# Substitutions in a minibinder against a SagB family peptide dehydrogenase

The target is a SagB family peptide dehydrogenase from *Corynebacterium*.

Target sequence: MRVPNTEFIIKNPFPSEIDDAAENYVEATKVHRRTMGLDLPNISKVSAMTEVIKATFHSTKSMSGPRDILLPEPGSIAFEKQSQEQPINDRLADVLRRRSSVREILPSAPISLEILSYLLWCADGVTKEIQPGQRGRTAPSAVALYPRDIYCVTSTNNALPTLSGATWHYNPYTHALEWISDSGLEKVFDYEWHQSVIEHAQACLIVSGNFWRNRFKYNLRGTRFAHLEAGMVTENFLLASTVCGVQAMPFGGYFDDELAQSCGMDGLHEAPLSVVLFGGQVNGHDA

Starting binder sequence: PTNLSPAEQRAFLEAYKAKVRRTYERHGAETGLTRAAAERIAELAEELADGEGDLEELDDLLYSLPPHDRHAIALRAWMKRFKAVVLGQ

All structures and binding outcomes here are computational predictions, not measurements.

## 1. D59E/D60E

Two aspartates on binder helix 3 become glutamates. Asp59 has no stable target contact, while Asp60 forms a salt bridge with target Arg34. Predicted stability is essentially unchanged, and the starting design remains the reference. Glu59 makes no lasting contact either and Glu60 keeps the bridge, suggesting that this charge pair tolerates a longer side chain.

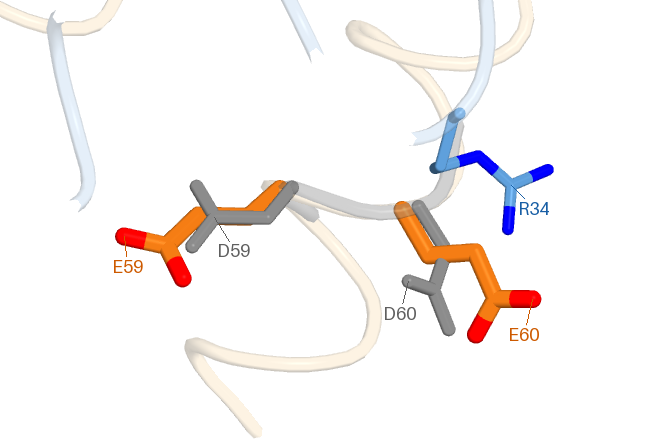
D59E/D60E beside target Arg34, with old side chains in gray, new ones in orange and target residues in blue. Here and below, any dashes link polar atoms that lie close in one sampled model; some don't hold up in repeat predictions, and the text doesn't count them.

## 2. A77Y

Ala77, on binder helix 4, rests against target Glu23. Replacing it with tyrosine is predicted to destabilize the complex severely, and the substitution is dropped. The variant cannot be placed reliably on the target, so its contacts are unknown. A rigid aromatic ring may fit poorly against the target helix.

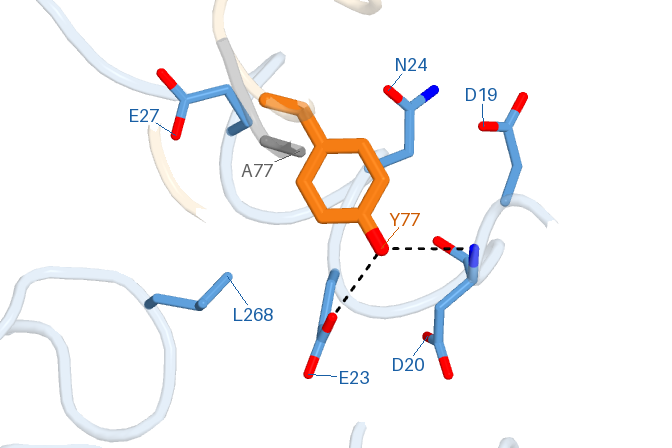
A77Y with nearby target residues, including Glu23, Asn24 and Glu27.

## 3. I73W/A77R

Both substitutions enlarge helix 4 residues: Ile73, which lies against target Asn24, Glu27 and Ala28, and Ala77, which touches target Glu23. The pair is predicted to be neutral, so the reference stands.

Trp73 covers the same residues as isoleucine. Arg77 forms salt bridges with target Asp19 and Glu23, hydrogen-bonds to Asn24 and touches Glu27 and Leu268. However, binder Lys19 loses its own bridge to target Asp19, and binder Ala15 and Arg76 lose packing contacts, so gains and losses may cancel. The tolerance of flexible arginine suggests that size alone does not explain the tyrosine result.

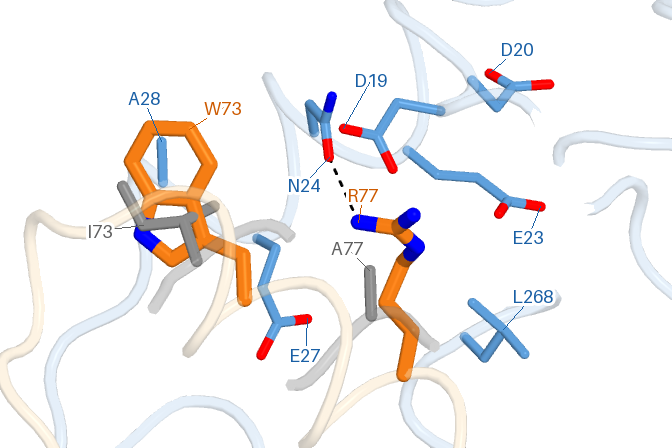
I73W/A77R with target residues including Asp19, Glu23, Asn24, Glu27 and Ala28.

## 4. D60Y

Tyrosine replaces binder Asp60, the salt-bridge partner of target Arg34. The modelled complex is about as stable as before, and the substitution is not kept. Tyr60 lies against Arg34, and contact between the ring and the arginine may compensate for the missing charge pair.

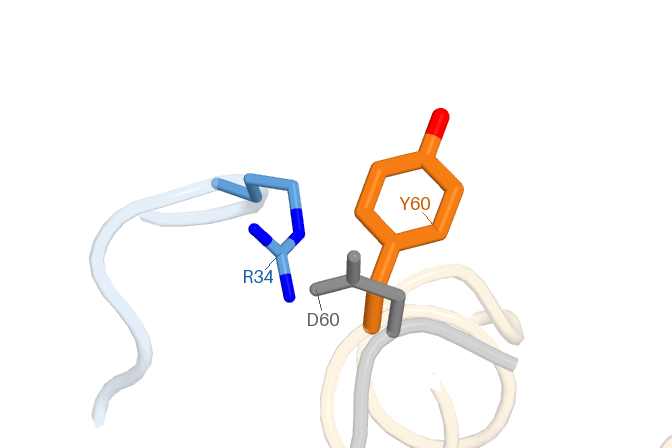
D60Y beside target Arg34.

## 5. H68N/A77T

His68, in a binder loop, hydrogen-bonds to target Asp39 and the backbone of Leu38, while binder Ala77 touches target Glu23. Changing them to asparagine and threonine is predicted to stabilize the complex, and this variant becomes the reference.

Asn68 only grazes Leu38 and Asp39. Thr77 retains the Glu23 contact and adds a hydrogen bond to target Asn24. A small hydroxyl-bearing side chain plausibly suits this polar surface, although this variant alone cannot separate the two substitutions.

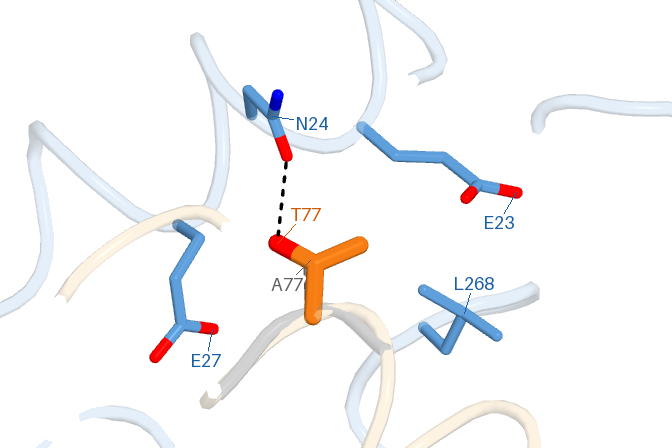
A77T with target Glu23, Asn24, Glu27 and Leu268.

## 6. Y63H/R81Y

Tyr63, on binder helix 3, contacts target His32 and Arg34 and hydrogen-bonds to Asp257. Arg81, on helix 4, pairs with target Glu23, hydrogen-bonds to the Ile18 backbone and touches Leu268. Introducing histidine and tyrosine, respectively, is predicted to destabilize the complex, and neither is retained.

His63 keeps only the His32 contact. Tyr81 hydrogen-bonds to target Asn12 and Glu23 and still reaches Leu268, but the salt bridge and backbone bond are gone. Losses at either position could be responsible.

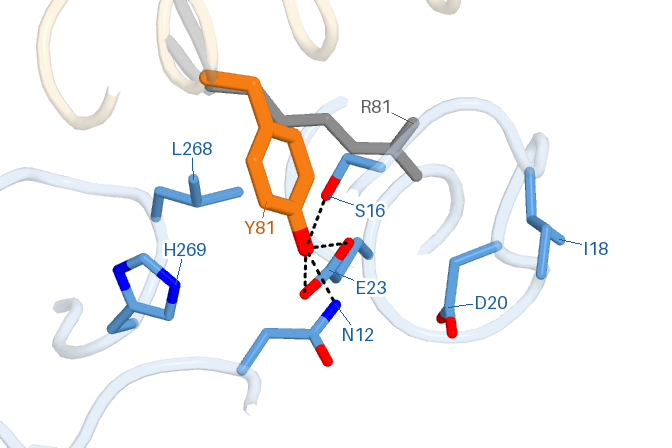
R81Y with target residues including Asn12, Ile18, Glu23 and Leu268.

## 7. R81A

Binder Arg81, which engages target Ile18, Glu23 and Leu268, is shortened to alanine. This is predicted to destabilize the complex, leaving the reference in place. Ala81 has only marginal contact with Leu268, and binder Trp78 no longer rests against Ile18. Both variants at position 81 are consistent with a need for arginine's reach and positive charge.

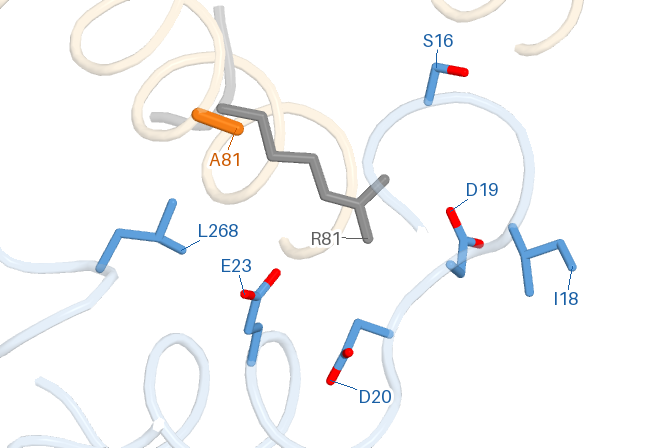
R81A with target residues including Ile18, Glu23 and Leu268.

## 8. K19N

Asparagine replaces Lys19 of binder helix 1, which forms a salt bridge with target Asp19. The prediction is a destabilized complex, so lysine stays. Shorter and uncharged, Asn19 finds no consistent partner. Binder Ala15 also leaves target Glu17, and binder Trp78 and Arg81 lose their hydrogen bonds to target Asp19 and Ile18. The bridge may therefore help hold this target loop against both binder helices.

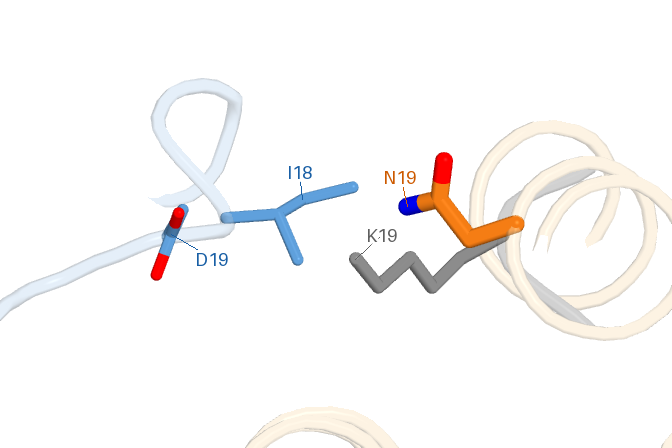
K19N beside target Ile18 and Asp19.

## 9. Q9R/A15L

On binder helix 1, Gln9 has no persistent target contact and Ala15 touches target Glu17. Substituting arginine and leucine has no clear effect on predicted stability, and the reference is retained. Arg9 remains unengaged and Leu15 meets the same glutamate, so the added charge and bulk apparently find no new partner.

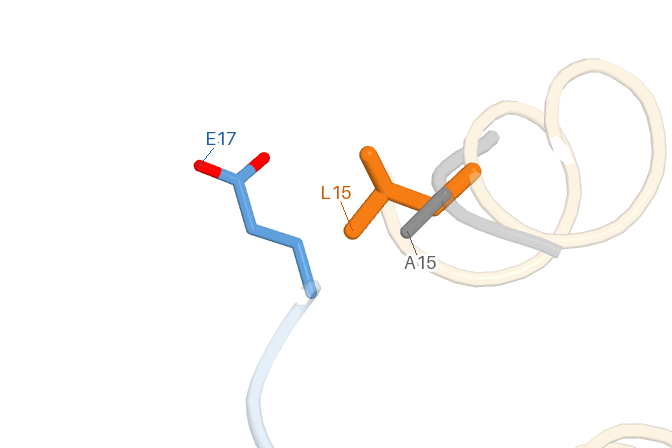
A15L beside target Glu17.

## 10. N68H

Binder Asn68, in slight contact with target Leu38 and Asp39, reverts to histidine. The change is predicted to be neutral, and the reference keeps asparagine. His68 lies against Asp39 and hydrogen-bonds to it, and binder Phe12 gains contact with target Ser16, without evident benefit. Because this variant differs from the start only by A77T, threonine probably accounts for the gain in variant 5.

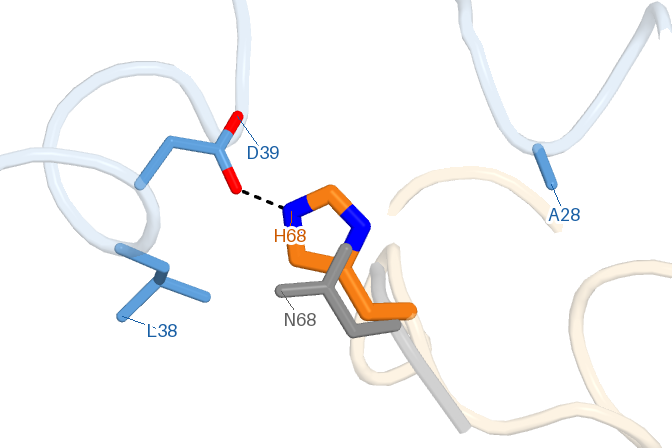
N68H with target Ala28, Leu38 and Asp39.

## 11. L4I/L65Q

Two binder loop leucines change: Leu4, which has no stable target contact in the reference, and Leu65, which brushes target Thr35. Together the substitutions are predicted to destabilize the complex, and both are discarded.

Ile4 and Gln65 engage the target as little as the leucines do, so their direct contacts do not explain the result. Binder Phe12 loses contact with target Pro15, possibly reflecting a shift in the binder's conformation.

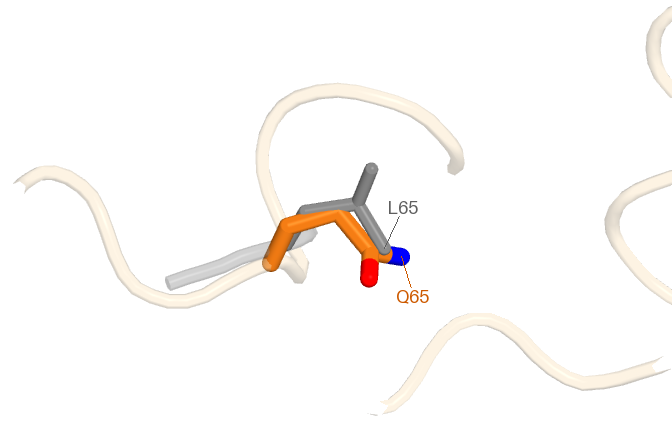
L65Q, with no target residue near enough to be shown.

## 12. D60T

Threonine replaces binder Asp60, removing the charge that pairs with target Arg34. Computed stability stays about level, and the reference is unchanged. Thr60 hydrogen-bonds to Arg34 instead. Taken with glutamate and tyrosine, this suggests that the arginine accepts several kinds of partner.

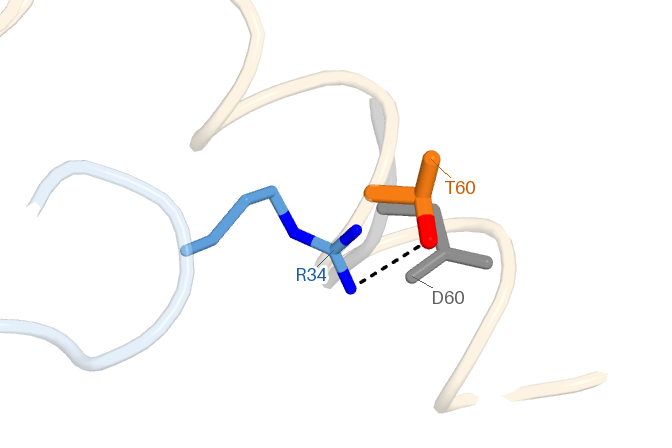
D60T beside target Arg34.

## 13. D59I/N68H

Binder Asp59 barely reaches target Arg34, and binder Asn68 only skims target Leu38 and Asp39. Isoleucine and histidine at these positions are predicted to stabilize the complex, making this variant the reference.

Ile59 still has little contact with Arg34, while His68 hydrogen-bonds to the Leu38 backbone. Since N68H alone is neutral, the gain probably depends on Ile59, by itself or together with histidine. Glutamate at position 59 brings no gain in variant 1, so removing the charge or adding nonpolar surface may matter, but the contacts do not settle this.

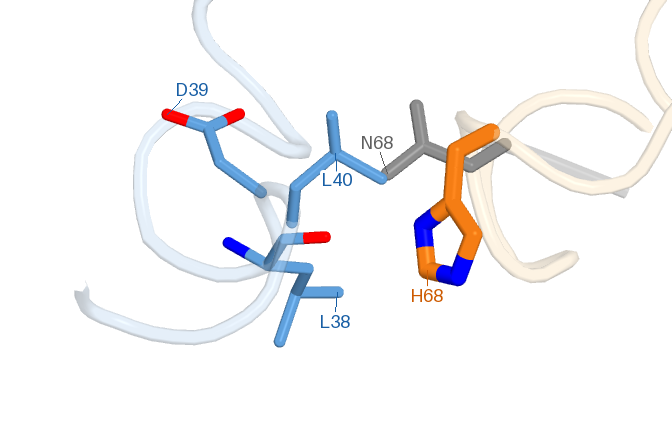
N68H with target Leu38, Asp39 and Leu40.

## 14. V85N

Val85, on binder helix 4, has no lasting target contact in the reference. Exchanging it for polar asparagine is predicted to stabilize the complex, and the substitution is carried forward. Asn85 has no consistent target partner either, so the contacts leave this gain unexplained.

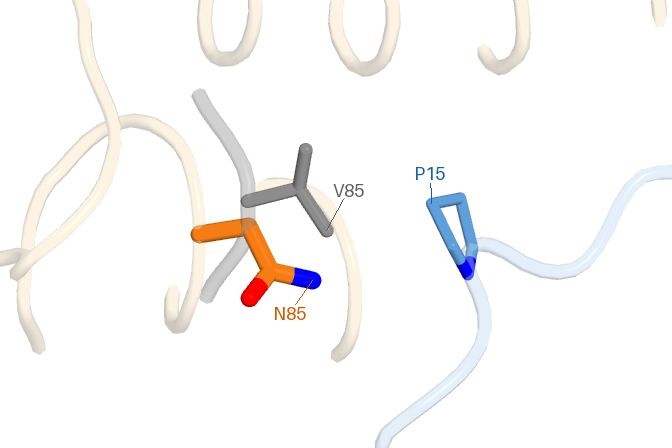
V85N with target Pro15.

## Best design and interface preferences

Variant 14 is the best design overall: PTNLSPAEQRAFLEAYKAKVRRTYERHGAETGLTRAAAERIAELAEELADGEGDLEELIDLLYSLPPHDRHAIALRTWMKRFKANVLGQ

It differs from the start by D59I/A77T/V85N, which together are predicted to stabilize the complex greatly. In its confidently modelled interface, binder Ile59 rests against target Arg34, which also forms salt bridges with binder Glu56 and Asp60.

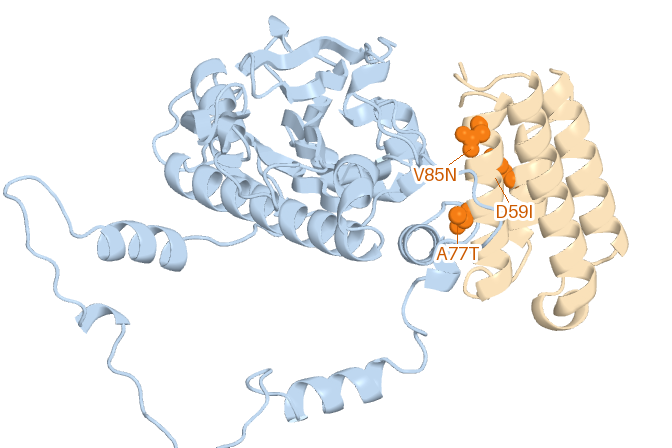
The final complex, with the target in pale blue, the binder in pale orange and side chains that differ from the start as orange spheres.

The predictions favor a binder that meets this largely acidic site with long, positively charged side chains. The best supported are binder Lys19, facing target Asp19, and binder Arg81, facing target Glu23. Binder Arg76 and Lys80 pair with target Glu27, and Lys80 also with Asp257, although neither position is varied.

Packing comes from binder Trp78 on target Glu17 and Ile18, binder Phe12 on target Pro15, and binder Tyr63 and Pro67 along target His32 to Leu38. Binder position 73 accepts hydrophobic isoleucine or tryptophan, while position 77 favors a small threonine that can hydrogen-bond to target Asn24. Binder Ile59, alongside His68, and Asn85 are favored for less clear reasons, and position 60 tolerates acidic, aromatic or small polar residues.

The predictions disfavor tyrosine at binder position 77, loss of the basic side chain at 19 or 81, and the combinations Y63H/R81Y and L4I/L65Q.